# Mutating a nanobody against holo-[acyl-carrier-protein] synthase

The starting design was a nanobody (VHH) modelled against holo-[acyl-carrier-protein] synthase from Planctomycetota. All structures and binding changes here came from computer prediction, with nothing measured in the lab.

Target sequence: MEIIAHGIDLVDCPRIAKMLDDHGQRFLDRVFTPAEQAYARSHKKNMVEKLSGRFAAKEAILKLIGTGWRGKIAWTDIEVINNDLGQPQVTLCGEVKEHATRMGITAVSVSITHAADFAIASAVAITHK

Starting nanobody: QVQLVESGGGVVQTGDSLMLSCTVSGHTDDIAAAGWFRQTPRKQREFVAAIRDEFSKPIYGNSVKGRFTVSRDNAKNMVYLRMNSLKPEDTAVYFCAVAEKPNFELYKEEVYKYWGQGTQVTVSS

The two are predicted to dock like this:
Amino acid sequence: MEIIAHGIDLVDCPRIAKMLDDHGQRFLDRVFTPAEQAYARSHKKNMVEKLSGRFAAKEAILKLIGTGWRGKIAWTDIEVINNDLGQPQVTLCGEVKEHATRMGITAVSVSITHAADFAIASAVAITHK
Amino acid sequence: QVQLVESGGGVVQTGDSLMLSCTVSGHTDDIAAAGWFRQTPRKQREFVAAIRDEFSKPIYGNSVKGRFTVSRDNAKNMVYLRMNSLKPEDTAVYFCAVAEKPNFELYKEEVYKYWGQGTQVTVSS
Repeated sequence: MEIIAHGIDLVDCPRIAKMLDDHGQRFLDRVFTPAEQAYARSHKKNMVEKLSGRFAAKEAILKLIGTGWRGKIAWTDIEVINNDLGQPQVTLCGEVKEHATRMGITAVSVSITHAADFAIASAVAITHK
Repeated sequence: QVQLVESGGGVVQTGDSLMLSCTVSGHTDDIAAAGWFRQTPRKQREFVAAIRDEFSKPIYGNSVKGRFTVSRDNAKNMVYLRMNSLKPEDTAVYFCAVAEKPNFELYKEEVYKYWGQGTQVTVSS
């Protein structure tokens, strides 16, 4: 197992709140999968915080994937859902998955944390020999 | 083929606000990012602002950070630059540009494949 790429992103939670206020469901559908939206809604008071964490994770993964392919950014080709232990798990699909496969990536691991009005995510791409 | 047409330039006074628009037409499905650059006589073209997706965090040149805002409306194929607290130093020809690939070095001119003709902004004392 080797780490072959890394990405990190910092997200201002008030900016996510503003995007949600200004664009509503259109913003959610563009950026988040139905499962991610449901997860965020289940946390009511912390909905923006949870959305911000997923947003940061997706940005970190997009940086890690780089620019070697053509087409629009596909936010929803990256899904971040917690496992039973509360750990974020990454699933890639669509053109993001195809590009990741060509890079030799077999898994992506993320860590998400929050402080004050920020969410930060770190992502590493892994290959298994 | 992608075409870009800037509009909204003009003559304004120091401290004024102005909004530039860029209409993007043609084969727009492949546009991954949009940016604004500016050119004064006798200087190299300067990075102003860029944005990947409508909801991505914008990036700004140091001289305009806090005063300018870049945005995109993907449904209308529009790119905007709102310029507040304008200074004589902001006088330039402003160019809209688009990139076909997701890139993280959007401050670099070579990332952008298609360019507009430019619009003049003049800020007087």

Numbering runs sequentially along each chain rather than following an antibody scheme.

In CDR2, binder Arg52, Asp53 and Glu54 formed salt bridges with target Glu59, Arg30 and Arg26, respectively. Binder Phe55 nestled among the target's helical Met19, His23, Phe27, Arg30 and Val31. In CDR3, Pro102 rested on target Trp69 and Ile73, and Phe104 on target Leu62 and Lys63. Binder Asp30 and Glu100 paired with Arg70 in a target loop.

## 1. Ala33Gly and Lys101Arg

Ala33Gly with Lys101Arg was predicted to leave the binder holding the target more tightly. Position 33, in CDR1, made no lasting contact either way. Arg101, like the lysine, only grazed target Trp69 and Arg70, though it also reached Gly68. Binder Asp53 lost a hydrogen bond to target Trp75, so the contacts did not explain the gain. This mutant became the working design.

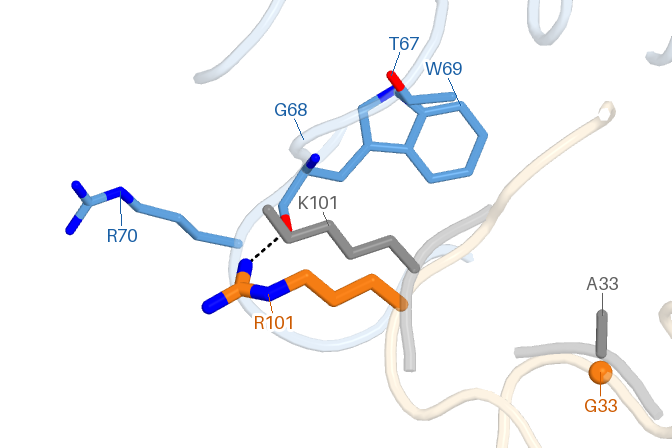
Lys101Arg and Ala33Gly, shown with target Thr67 to Arg70; old side chains are gray, new ones orange and target residues blue. Throughout, dashed lines are the polar contacts of just the one model drawn; the description keeps to bonds found in a majority of the models.

## 2. Asp29Ala, Phe55Trp, Pro102Glu and Phe104Leu

For Asp29Ala, Phe55Trp, Pro102Glu and Phe104Leu together, the model expected binding to fall sharply. No reliable binding arrangement emerged. Three nonpolar contact residues had changed at once, along with Asp29, which had hydrogen-bonded to target Lys72 through backbone, so no single mutation could be blamed.

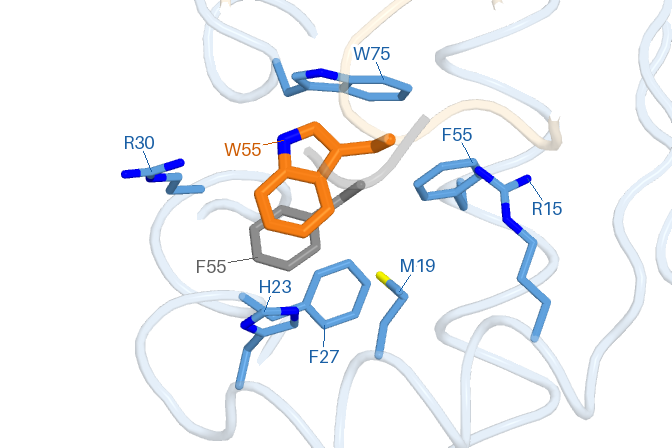
Phe55Trp with target Arg15, Met19, His23, Phe27 and Arg30.

## 3. Arg52Thr and Arg101Lys

Swapping in Arg52Thr and Arg101Lys gave a much weaker predicted binder. Threonine, short and neutral, lost the salt bridge to target Glu59, and Lys101 held no contact. The nanobody shifted, regaining the Asp53 bond to target Trp75 but pulling Phe104 off target Leu62. The missing salt bridge was the likeliest cause.

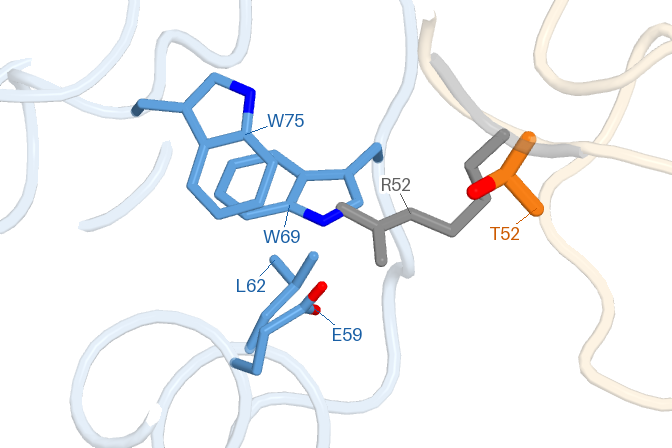
Arg52Thr with target Glu59, Leu62, Trp69 and Trp75.

## 4. Phe55Tyr and Ser56Gly

Phe55Tyr with Ser56Gly loosened the binder's predicted grip. Tyrosine kept the ring's packing and added a hydrogen bond to target His23, while position 56 still just skimmed target Arg15 and Trp75. Burying a hydroxyl or making CDR2 more flexible may have cost more than the bond returned.

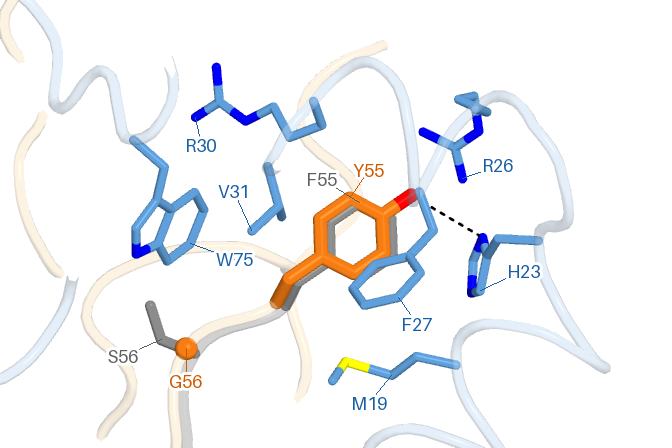
Phe55Tyr and Ser56Gly with target Met19, His23, Phe27 and Arg30.

## 5. Asp29Glu and Phe104Val

With Asp29Glu and Phe104Val, binding was expected to drop. Glu29 lost the hydrogen bond to target Lys72. Valine, apparently too short to replace the ring, no longer reached target Leu62 or Lys63. Either loss could have mattered.

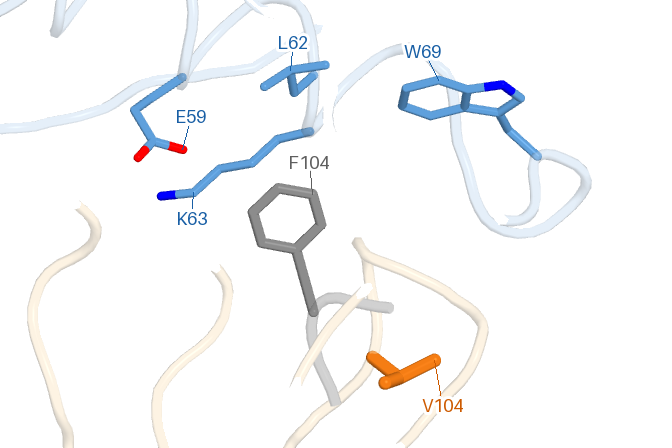
Phe104Val with target Glu59, Leu62, Lys63 and Trp69.

## 6. Phe55Tyr and Phe104Ile

Putting in Phe55Tyr and Phe104Ile weakened the modelled binding. Tyr55 stayed packed, adding target Val31 and this time a hydrogen bond to Arg26. Ile104 left target Leu62 and only brushed Lys63 and Thr67, again suggesting that a smaller, branched side chain covered this patch poorly.

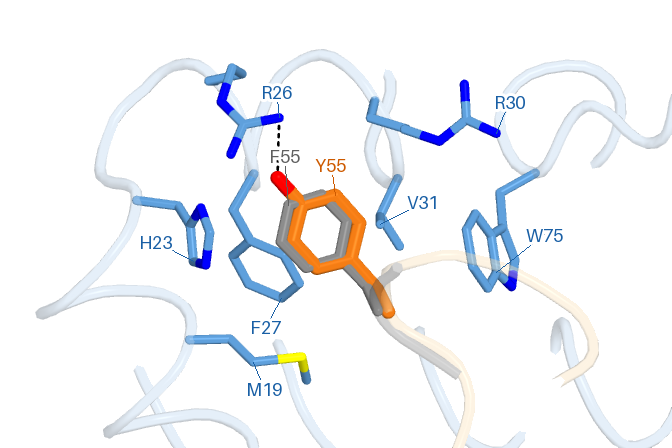
Phe55Tyr with target Met19, His23, Arg26, Phe27, Arg30 and Val31.

## 7. Arg52Ala and Asp53Leu

Arg52Ala with Asp53Leu was predicted to leave the binder attached far less tightly. The mutations removed the salt bridges to target Glu59 and Arg30. Leu53 lay against target Ile73 and Trp75, and binder Glu54 picked up Arg30, but these gains seemed a poor substitute for the original charge pairing.

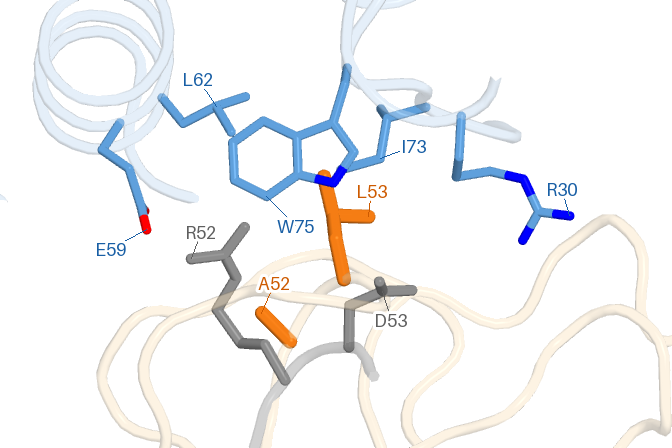
Asp53Leu and Arg52Ala with target Arg30, Glu59, Ile73 and Trp75.

## 8. Pro102Leu and Asn103Ser

For Pro102Leu with Asn103Ser, the model expected binding to rise. Leucine kept the packing on target Trp69 and Ile73 and added backbone-to-backbone hydrogen bonding with Gly68 and Trp69. Proline lacks a backbone NH, so replacing it plausibly let the two loops pair. Binder Arg101 also settled against target Gly68, hydrogen-bonding to its backbone, while Ser103 touched target Thr67 more lightly than asparagine had. Both mutations joined the working design.

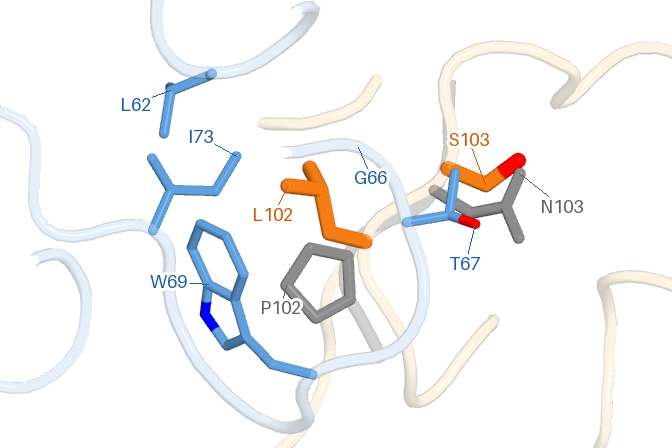
Pro102Leu and Asn103Ser with target Leu62, Thr67, Trp69 and Ile73.

## 9. Phe55His and Phe104Trp

Phe55His and Phe104Trp made for a far weaker predicted binder, with no dependable placement on the target. Histidine is more polar than phenylalanine and tryptophan is bulkier, so either might have fitted its largely nonpolar site badly.

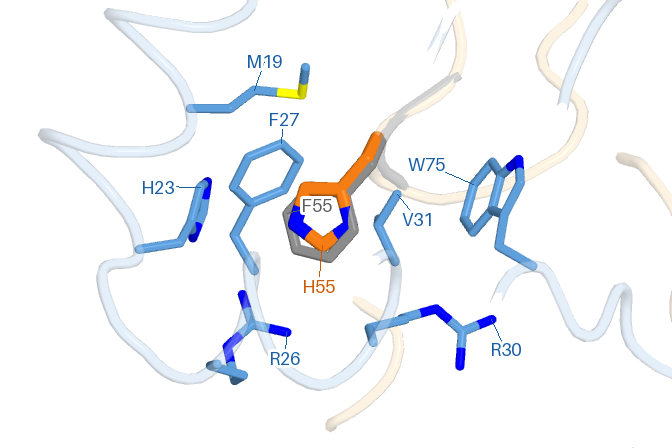
Phe55His, laid onto the earlier design's pose, with target Met19, His23, Phe27 and Arg30.

## 10. Glu100Asn and Leu102Met

Glu100Asn with Leu102Met left predicted binding about as tight as before. Glu100 had by now only a glancing contact with the target loop, as did asparagine. Methionine preserved leucine's backbone bonding and packing and also reached target Leu62, suggesting that either hydrophobic side chain could serve. The working design was unchanged.

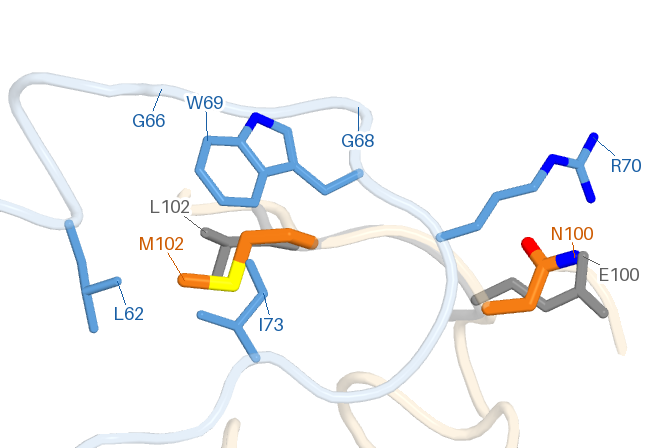
Leu102Met and Glu100Asn with target Leu62, Gly68, Trp69, Arg70 and Ile73.

## 11. Arg52Phe, Glu100Gln, Arg101Lys and Phe104Ile

With Arg52Phe, Glu100Gln, Arg101Lys and Phe104Ile, binding was expected to fall steeply. Phe52 leaned on target Ile73 but could not pair with Glu59. Lys101 let go of target Gly68, and Ile104 kept target Lys63 but not Leu62. New hydrogen bonds, from Gln100's backbone to target Gly71 and from Asp53 to target Trp75, apparently did not compensate.

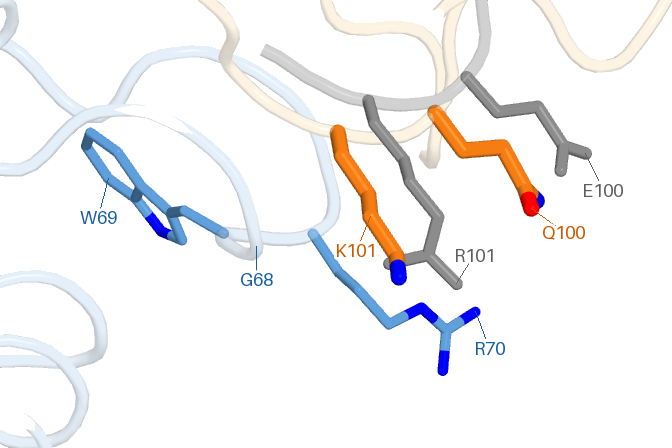
Arg101Lys and Glu100Gln with target Gly68, Trp69 and Arg70.

## 12. Lys57Pro, Glu100Lys, Arg101Gln and Lys113Asp

Bringing in Lys57Pro, Glu100Lys, Arg101Gln and Lys113Asp produced a stronger predicted binder. Binder Arg101 and Lys113 had both sat near the likewise positive target Arg70. Neutral Gln101 kept the packing on target Gly68 and Arg70, though not the hydrogen bond, and Asp113 formed a salt bridge with Arg70. Pro57 packed against target Arg15, which lysine had hardly reached, while Lys100 stayed peripheral. Better charge matching plausibly helped, but no mutation was isolated. All four entered the working design.

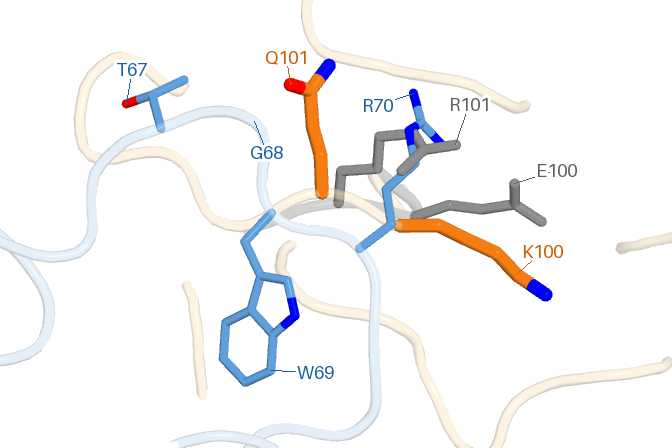
Arg101Gln and Glu100Lys with target Thr67 to Arg70.

## 13. Phe104Tyr and Asp113Asn

Phe104Tyr with Asp113Asn was predicted to make the binder hold less tightly. Tyrosine stayed on target Lys63 but lost Leu62, and uncharged Asn113 gave up the salt bridge to target Arg70. A hydroxyl and an amide were small changes, yet each cost a contact.

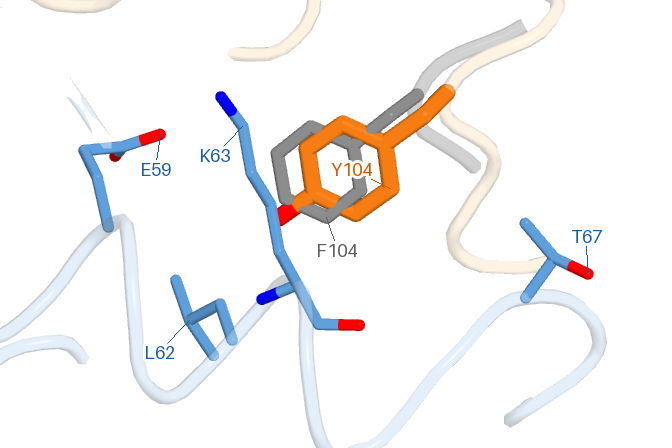
Phe104Tyr with target Glu59, Leu62, Lys63 and Thr67.

## 14. Asp30Asn, Pro57Ser, Ala99Ser and Gln101Tyr

For Asp30Asn, Pro57Ser, Ala99Ser and Gln101Tyr, the model expected binding to decline. Asn30 moved against target Lys72, Ser57 traded packing on target Arg15 for a hydrogen bond, and position 99 remained out of contact. Tyr101 kept glutamine's packing and added a hydrogen bond to target Arg70. These contacts offered no clear reason for the decline.

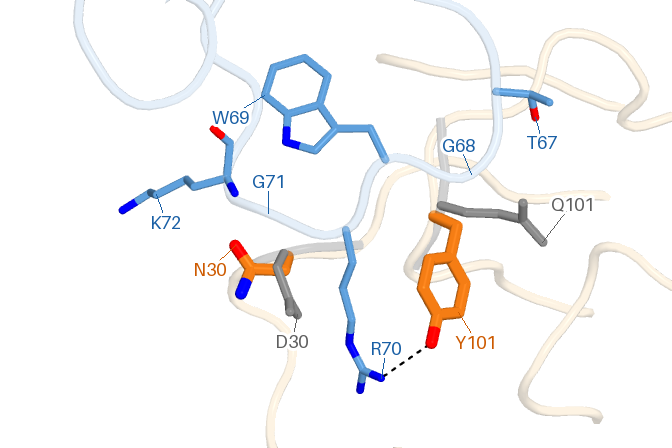
Gln101Tyr and Asp30Asn with target Gly68, Arg70, Gly71 and Lys72.

## 15. Asp29Tyr and Arg52His

Swapping in Asp29Tyr and Arg52His left a much weaker predicted binder that could not be placed with confidence. Asp29 had been only grazing target Lys72, whereas Arg52 had paired with target Glu59. Histidine, shorter and mostly neutral, was the likelier culprit, though the bulky tyrosine could have contributed.

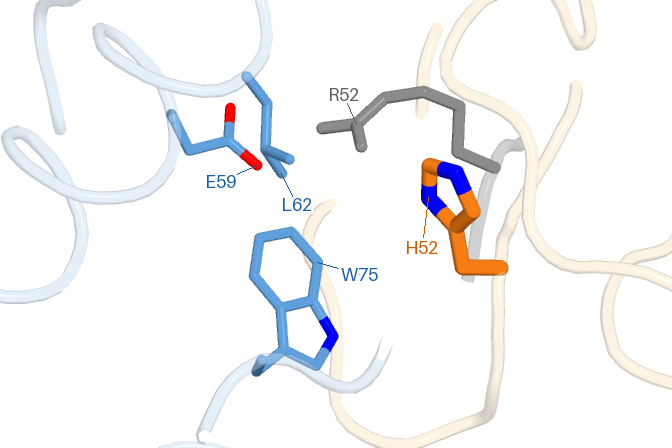
Arg52His with target Glu59, Leu62 and Trp75.

## The resulting design

Mutant 12 was best overall, with a confidently modelled interface and far better predicted binding than the start. It carried Ala33Gly, Lys57Pro, Glu100Lys, Pro102Leu, Asn103Ser and Lys113Asp, plus glutamine in place of the original Lys101.

Final sequence: QVQLVESGGGVVQTGDSLMLSCTVSGHTDDIAGAGWFRQTPRKQREFVAAIRDEFSPPIYGNSVKGRFTVSRDNAKNMVYLRMNSLKPEDTAVYFCAVAKQLSFELYKEEVYDYWGQGTQVTVSS

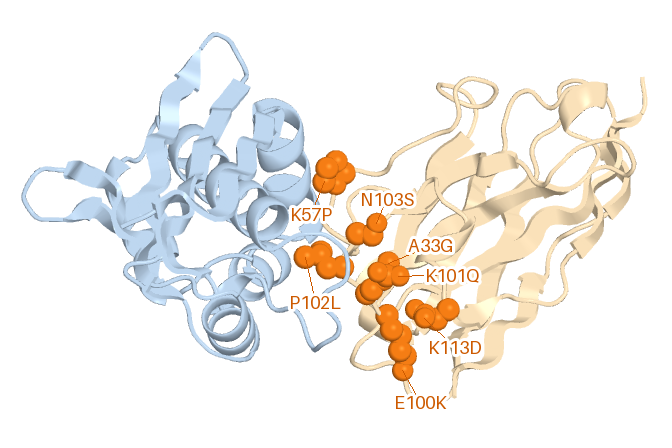
The whole final complex, with the target pale blue, the binder pale orange and side chains differing from the start as orange spheres.

## What this target wants

Mutations always came in groups, so these preferences are inferences. In CDR2, the predictions favored Arg52 facing target Glu59, with acidic Asp53 and Glu54 facing target Arg30 and Arg26. Every mutant that replaced Arg52 was predicted to bind far worse. The predictions also favored phenylalanine at binder position 55, against the target's helices, and at 104, over target Leu62 and Lys63. No mutant with a smaller, larger or more polar residue at either position kept up.

Along the target loop, the predictions favored a hydrophobic residue with a free backbone NH at binder position 102, either leucine or methionine. Near target Arg70, they leaned toward an acid at 113 and glutamine at 101, while position 100 seemed tolerant. They argued against trading the Arg52 or Asp113 salt bridges for neutral contacts, and against counting on an extra side-chain hydrogen bond to improve predicted binding.